# Designing a minibinder against ribosomal protein uL24

The target is large ribosomal subunit protein uL24 from Coxiella burnetii.

Target sequence: MAIKKIKKDDTVIVITGRDKGRQGKVLKVLPNSRLLVEGINLVKKHVKPNPNKNEQGGILERELSIHVSNVAIYNPAAKKADRVGIKTLEDGSKVRIFKSNGEVIDV

Starting binder sequence: GLSRAERERLQRKFDETQRRVEELYEAGPESAAAKRALAEANAENNYYLALLQGFAEYYPGPRDFIYQ

A model of the two together, with the target as the first chain:
Amino acid sequence: MAIKKIKKDDTVIVITGRDKGRQGKVLKVLPNSRLLVEGINLVKKHVKPNPNKNEQGGILERELSIHVSNVAIYNPAAKKADRVGIKTLEDGSKVRIFKSNGEVIDV
Amino acid sequence: GLSRAERERLQRKFDETQRRVEELYEAGPESAAAKRALAEANAENNYYLALLQGFAEYYPGPRDFIYQ
Repeated sequence: MAIKKIKKDDTVIVITGRDKGRQGKVLKVLPNSRLLVEGINLVKKHVKPNPNKNEQGGILERELSIHVSNVAIYNPAAKKADRVGIKTLEDGSKVRIFKSNGEVIDV
Repeated sequence: GLSRAERERLQRKFDETQRRVEELYEAGPESAAAKRALAEANAENNYYLALLQGFAEYYPGPRDFIYQ
């Protein structure tokens, strides 16, 4: 499963790990088959105030990247995790499809 | 913050677990044991990423990235 099958703005569902079962939009496709997914792999830390650096402190929270193997494409019509297939159109161009029902992902 | 030596060690661990994830993923895991191995490698990888990004205070080990 090459990362090129998952693109920015795809909706993916987490299939393993602490966020299993959660969905999110792909915010960014990163090198080394990693993704930044909205609301997924959120981590937090307590940051103490540091007025010398204009740091107010508090809870810092943000998404960290995850490897593509943690997710599958979400098929909204089937309401489930699915796989990405490639369909060659009559003009020779290629589109991504949901494998479970053949519907085009890129509309 | 992390010392230079600590950051370098964590970077090596992150890179090592990233390669392990890629190897297991490219193998096409089908058995339950293979799928567990991939999930564990991902958890270790996510753990080292969190440490590199300065989130160690809340995450004492890789299990926090599997069983939540």

All structures and binding effects described here are computed, not measured.

1. Problem: What would you expect from the substitution Y25W in the binder's first helix? Solution: Expect roughly unchanged binding. Tryptophan lies against target His67, Val68 and Ser69 just as tyrosine does, so either aromatic ring seems to suit this patch. Despite new hydrogen bonds elsewhere, the starting sequence remains the working design.

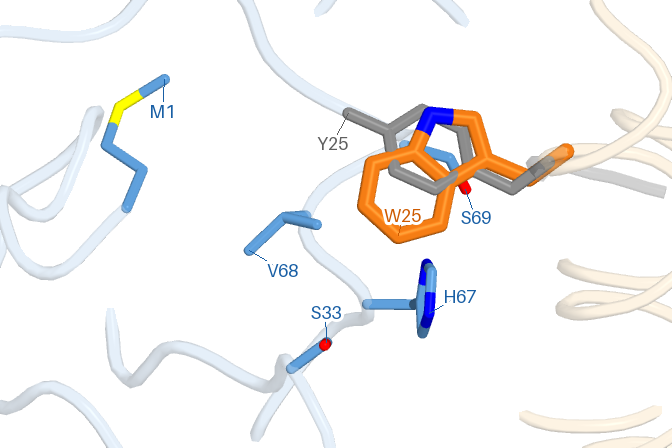
Y25W near target His67, Val68 and Ser69, with the old side chain gray, the new one orange and target residues blue. The close-ups each come from a single predicted structure, whose polar contacts are dashed; the text follows the consensus of the predictions, so the two can differ.

2. Problem: In the model, does F55M, in the loop after the binder's second helix, tighten or loosen the complex? Solution: It loosens the modelled complex greatly. Binder Phe55 nestles against target Val43, Lys44, Lys45 and Arg62, whereas the methionine variant cannot be placed reliably. A flexible chain may be a poor substitute for the broad ring. Phe55 stays.

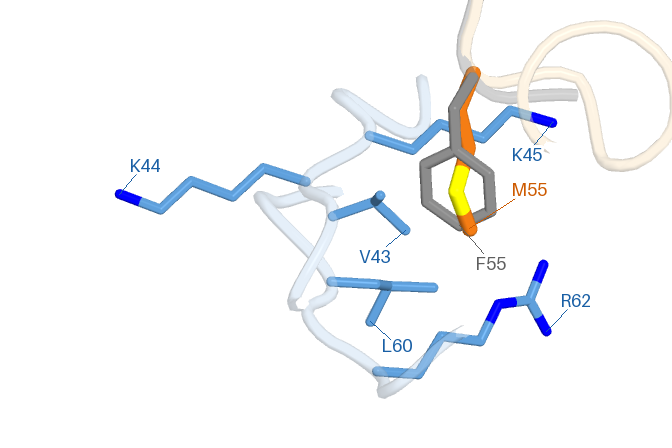
F55M near target Val43, Lys44, Lys45 and Arg62.

3. Problem: Does Q53L, in the binder's second helix, sacrifice binding strength? Solution: Yes, predicted strength falls. Leucine keeps the contact with target Leu64 but loses glutamine's hydrogen bond to target Arg62, which probably prefers a polar partner. Gln53 stays.

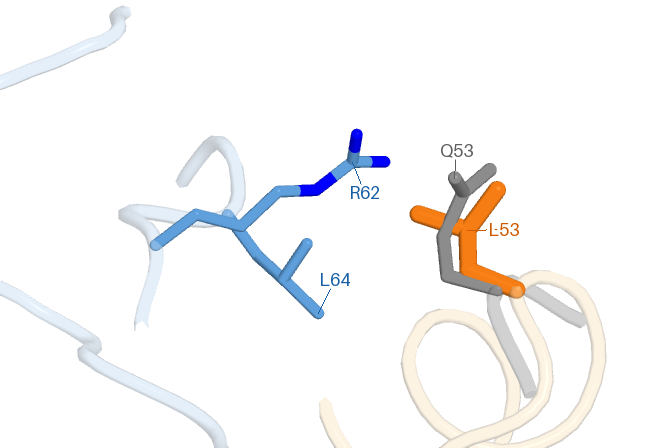
Q53L beside target Arg62 and Leu64.

4. Problem: What is the likely effect of N42L, in the binder's second helix? Solution: Likely a large loss in binding. Binder Asn42 hydrogen-bonds to target Ser69 and Asn70. Leucine is similar in size but cannot form those bonds, which may be why no dependable binding arrangement emerges. Asn42 stays.

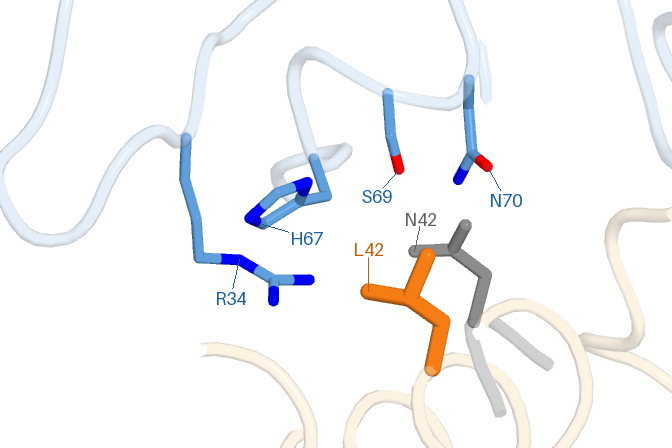
N42L near target Arg34, His67, Ser69 and Asn70.

5. Problem: Is R63E, in the binder's loop, likely to strengthen binding? Solution: No, it probably weakens it. Neither residue holds a lasting contact with the target, and the contacts gained elsewhere do not explain the decline. Arg63 stays.

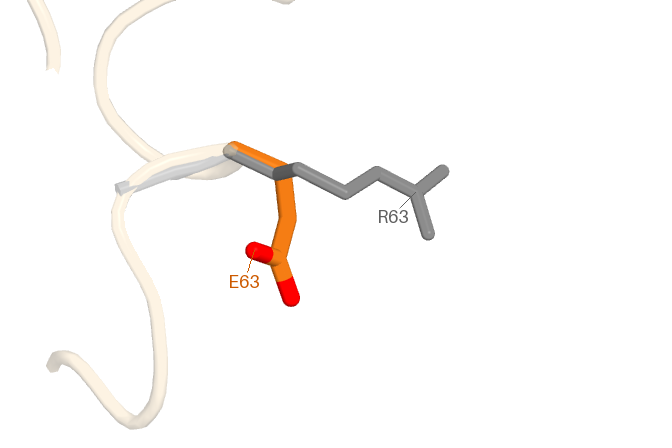
R63E, with no target residue close enough to show.

6. Problem: What would you expect from Q18K, in the binder's first helix? Solution: Expect weaker binding. Glutamine hydrogen-bonds to target Arg34 and the backbone of target Asn32, while lysine merely rests against Asn32. The lost bonds, and a positive charge brought near Arg34, are plausible causes. Gln18 stays.

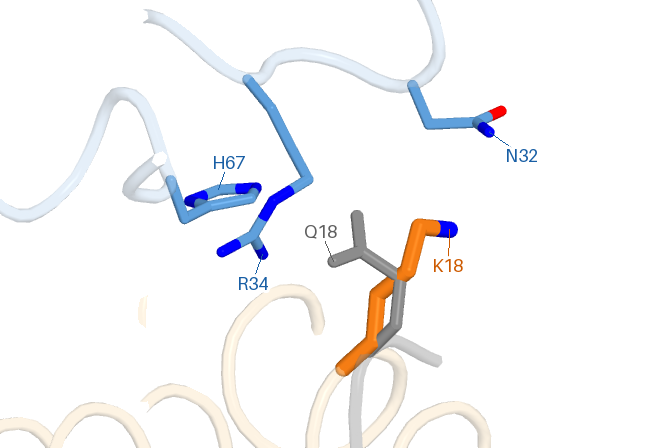
Q18K near target Asn32, Arg34 and His67.

7. Problem: Does N45Y, in the binder's second helix, tighten or loosen the modelled complex? Solution: It loosens the modelled complex. A hydrogen bond to target Arg34 gives way to simple packing. Binder Asn42 gains a bond to that arginine, but binder Phe14 and Gln18 lose their hold on it, suggesting that the bulky ring disturbs a shared network. Asn45 stays.

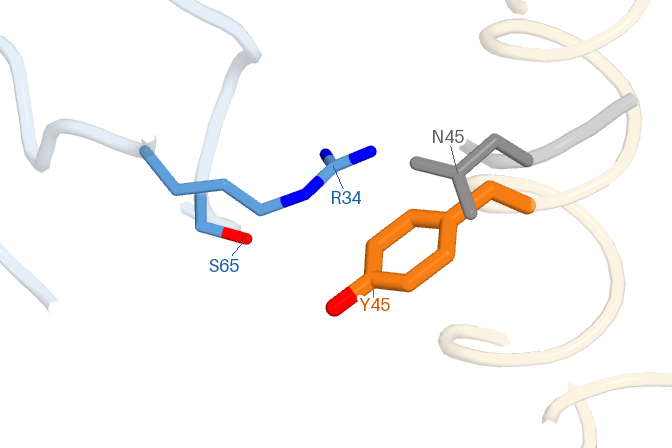
N45Y beside target Arg34 and Ser65.

8. Problem: Does F55L, in the binder's loop, sacrifice binding strength? Solution: Yes, computed strength drops. Leucine still meets target Val43, Lys44 and Lys45 but misses Arg62, and binder Tyr58 slips off target Lys44 and Lys45. The smaller hydrophobic group apparently covers this surface less well. Phe55 stays.

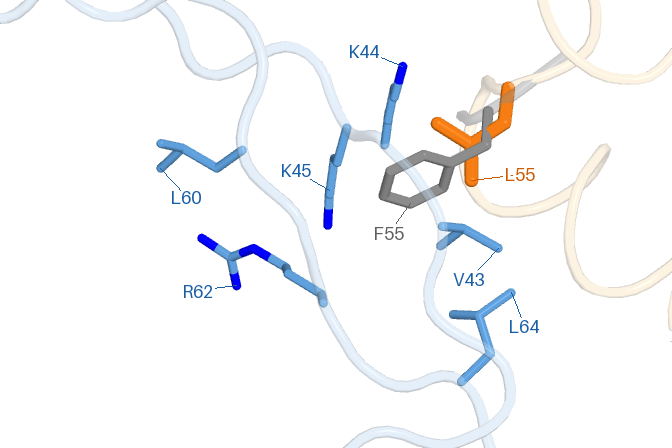
F55L near target Val43, Lys44, Lys45 and Arg62.

9. Problem: What is the likely effect of F55D at the same position? Solution: Likely a gain in binding. Aspartate gives up target Val43 and Arg62, remains against Lys45, pairs backbone to backbone with Lys44, and hydrogen-bonds to the side chain and backbone of His46. These bonds along a basic strand seem to compensate for the lost ring. F55D enters the working design.

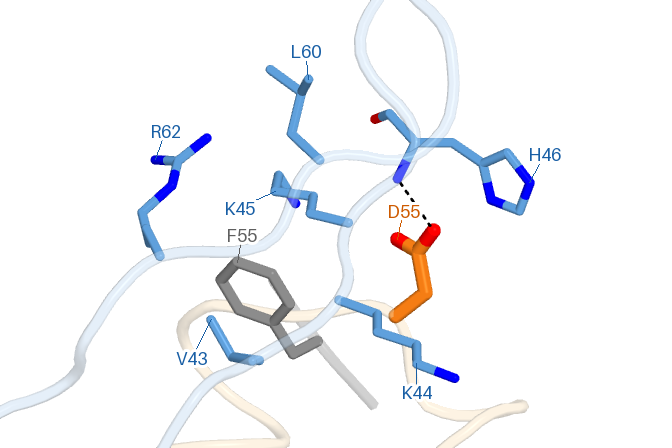
F55D near target Val43, Lys44, Lys45, His46 and Arg62.

10. Problem: Is Q53E, in the binder's second helix, likely to strengthen binding? Solution: Yes, likely. In the working design, Gln53 now contacts only target Leu64. Glutamate keeps that contact and adds a salt bridge to target Arg62, the probable source of the gain. Q53E is carried forward.

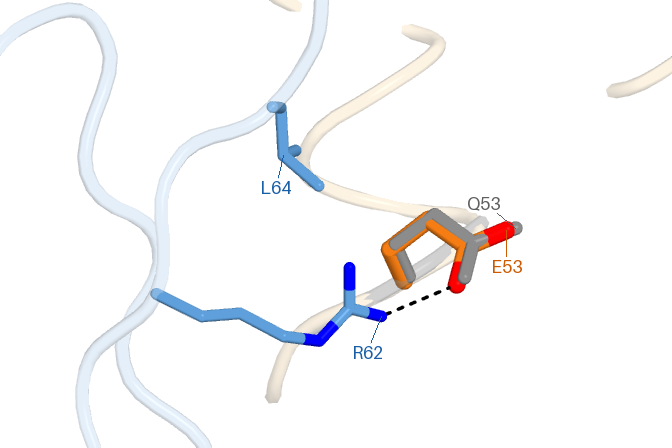
Q53E beside target Arg62 and Leu64.

11. Problem: What would you expect from F65D, in the binder's loop? Solution: Expect much weaker binding. Phenylalanine lies against target Arg18, and with aspartate the binder's placement becomes uncertain. Aromatic rings pack well against arginine, and an opposite charge apparently cannot replace that here. Phe65 stays.

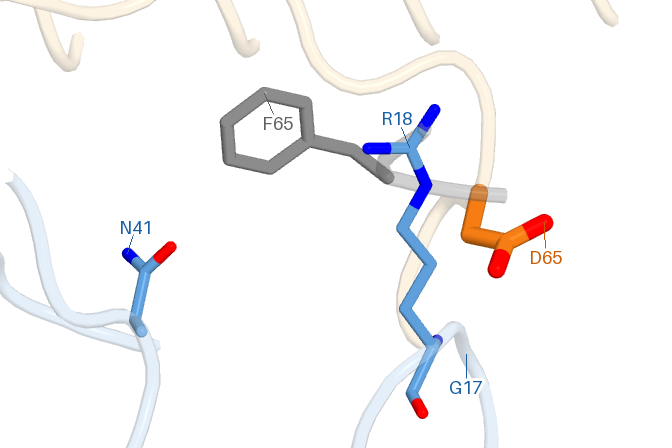
F65D near target Gly17, Arg18 and Asn41.

12. Problem: Does Q68V, at the binder's C-terminus, tighten or loosen the modelled complex? Solution: Neither; predicted binding is about the same. Both residues only graze target Lys20, so there seems little to win or lose. Gln68 stays.

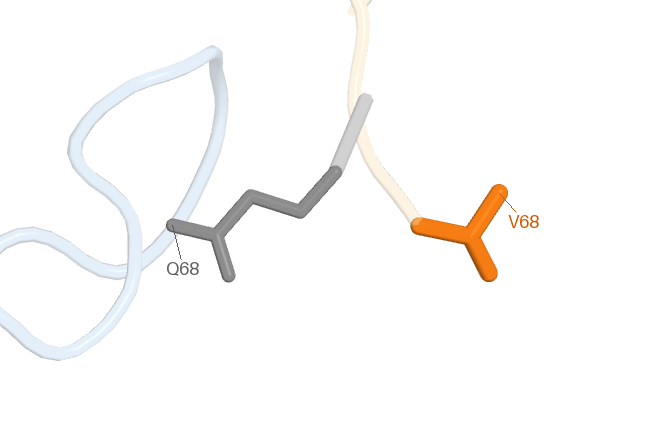
Q68V, with the old binder overlaid on the new pose and no target residue close enough to show.

13. Problem: Does I66L, in the binder's loop, sacrifice binding strength? Solution: No, predicted strength improves. Isoleucine brushes target Gly17, leucine brushes both Gly17 and Arg18, and binder Gln68 settles against that arginine. Such light contacts explain the gain only partly. I66L joins the working design.

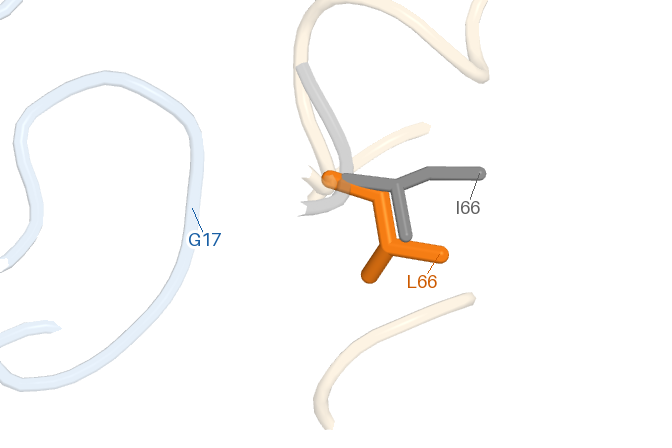
I66L beside target Gly17.

14. Problem: What is the likely effect of G54D, just after the binder's second helix? Solution: Likely a large loss in binding. Glycine skims target Val43, Lys44 and Lys45. Aspartate forms a salt bridge with Lys45, but the binder shifts, and its Asp55 loses contacts with target Lys44, Lys45 and the His46 backbone. Glycine's small size or backbone freedom may be what seats the loop. Gly54 stays.

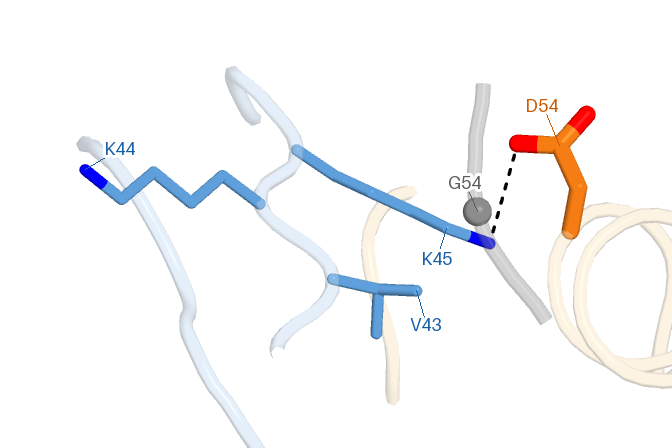
G54D near target Val43, Lys44 and Lys45.

15. Problem: Is D64W, in the binder's loop, likely to strengthen binding? Solution: No, it probably weakens it severely. Aspartate makes only glancing contact with target Arg18, yet the tryptophan variant finds no convincing fit. Lost charge attraction or added bulk could be responsible, but the contacts do not settle it. Asp64 stays.

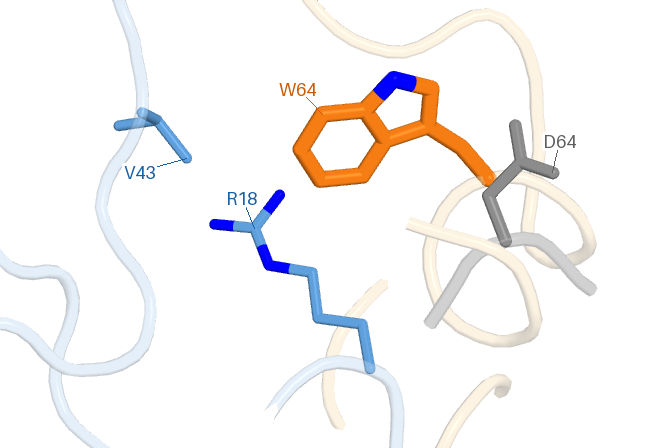
D64W near target Arg18 and Val43.

16. Problem: What would you expect from Q68D, at the binder's C-terminus? Solution: Expect roughly unchanged binding. Aspartate leans on target Arg18 as glutamine does, and the lost hydrogen bond to the backbone of target Lys20 appears dispensable. Gln68 stays.

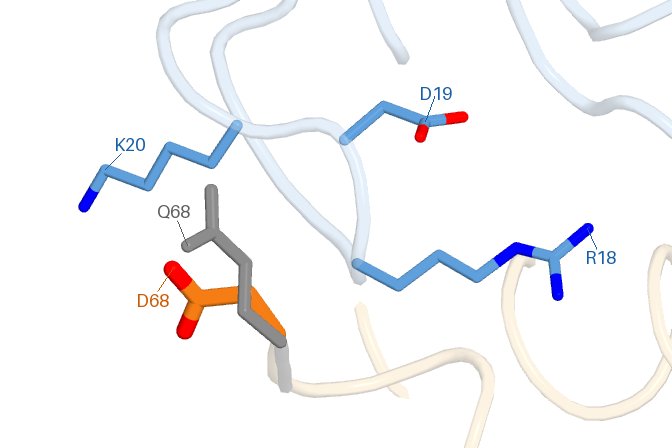
Q68D near target Arg18, Asp19 and Lys20.

17. Problem: Does P60K, in the binder's loop, tighten or loosen the modelled complex? Solution: It tightens the modelled complex. Neither residue engages the target consistently. Elsewhere, binder Ala50 gains contact with target Val43, while binder Gln68 leaves target Arg18. Removing proline may let the loop settle differently, though the cause is unclear. P60K is carried forward.

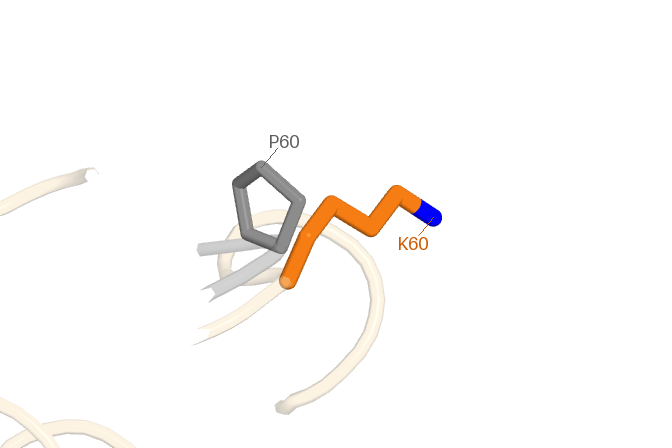
P60K, with no target residue close enough to show.

18. Problem: Does D55F, restoring the binder's original loop residue, sacrifice binding strength? Solution: No, predicted strength is roughly preserved. The ring trades aspartate's hydrogen bonds for packing against target Val43, Lys44, Lys45 and Arg62, while binder Glu57 takes over bonding to the backbone of target His46. Aspartate's advantage in trial 9 thus seems to depend on the surrounding sequence. Asp55 stays.

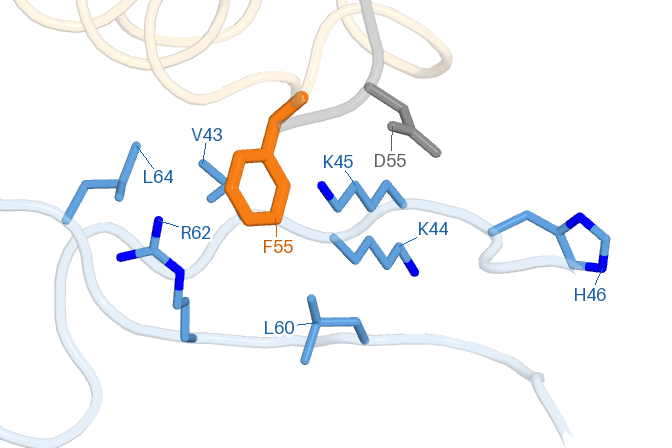
D55F near target Val43, Lys44, Lys45, His46 and Arg62.

19. Problem: What is the likely effect of F65D now that the binder's loop carries P60K/I66L? Solution: Likely a large loss again. Binder Phe65 has both packing and a backbone hydrogen bond with target Arg18, and the aspartate variant yields no trustworthy placement. The repeat supports a role for the ring. Phe65 stays.

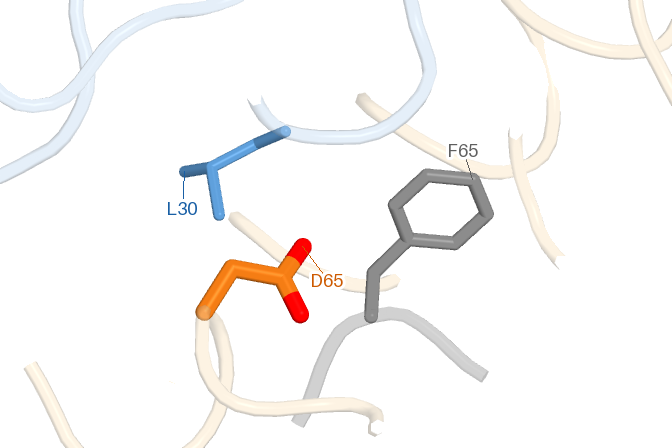
F65D, with the old binder overlaid on the new pose and target Leu30 shown.

The best design carries Q53E/F55D/P60K/I66L. It is predicted to bind far better than the starting binder, and its interface is modelled with confidence.

Final binder sequence: GLSRAERERLQRKFDETQRRVEELYEAGPESAAAKRALAEANAENNYYLALLEGDAEYYKGPRDFLYQ

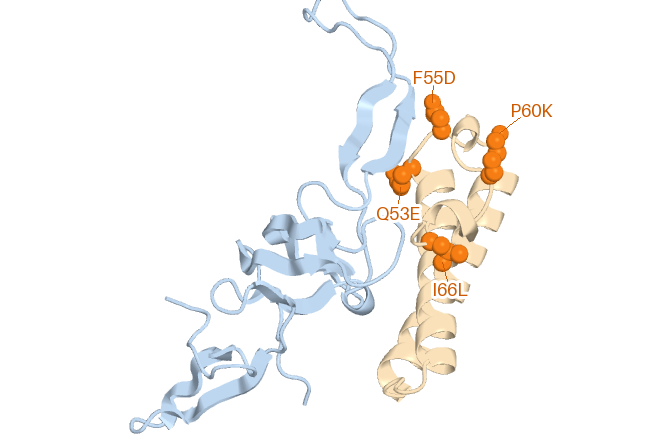
The final complex, with the target pale blue, the binder pale orange and the substituted side chains as orange spheres.

Along the binder's helices, the predictions favor polar side chains where the target offers hydrogen bonds or charge: Gln18 and Asn45 for target Arg34, Asn42 for target Ser69 and Asn70, and Glu53 for target Arg62. An aromatic residue at binder position 25, either tyrosine or tryptophan, covers target His67 to Ser69.

In the binder's loop, they favor glycine at 54 and either aspartate or phenylalanine at 55, which joins Tyr58 and Tyr59 along the target strand from Val43 to His46. Binder Phe65 and Asp64 are worth keeping near target Arg18. Binder Lys60, Arg63 and Leu66 are preferred for less obvious reasons, while position 68 tolerates valine and aspartate.

The predictions disfavor swapping the binder's polar contacts for hydrophobic ones at 42, 45 and 53, as well as lysine at 18, methionine or leucine at 55, and tryptophan at 64. Although this target surface is rich in basic residues, negative charge helps modelled binding only in particular places: it is favorable at 53 and can be at 55, but is costly at 54, 63 and 65.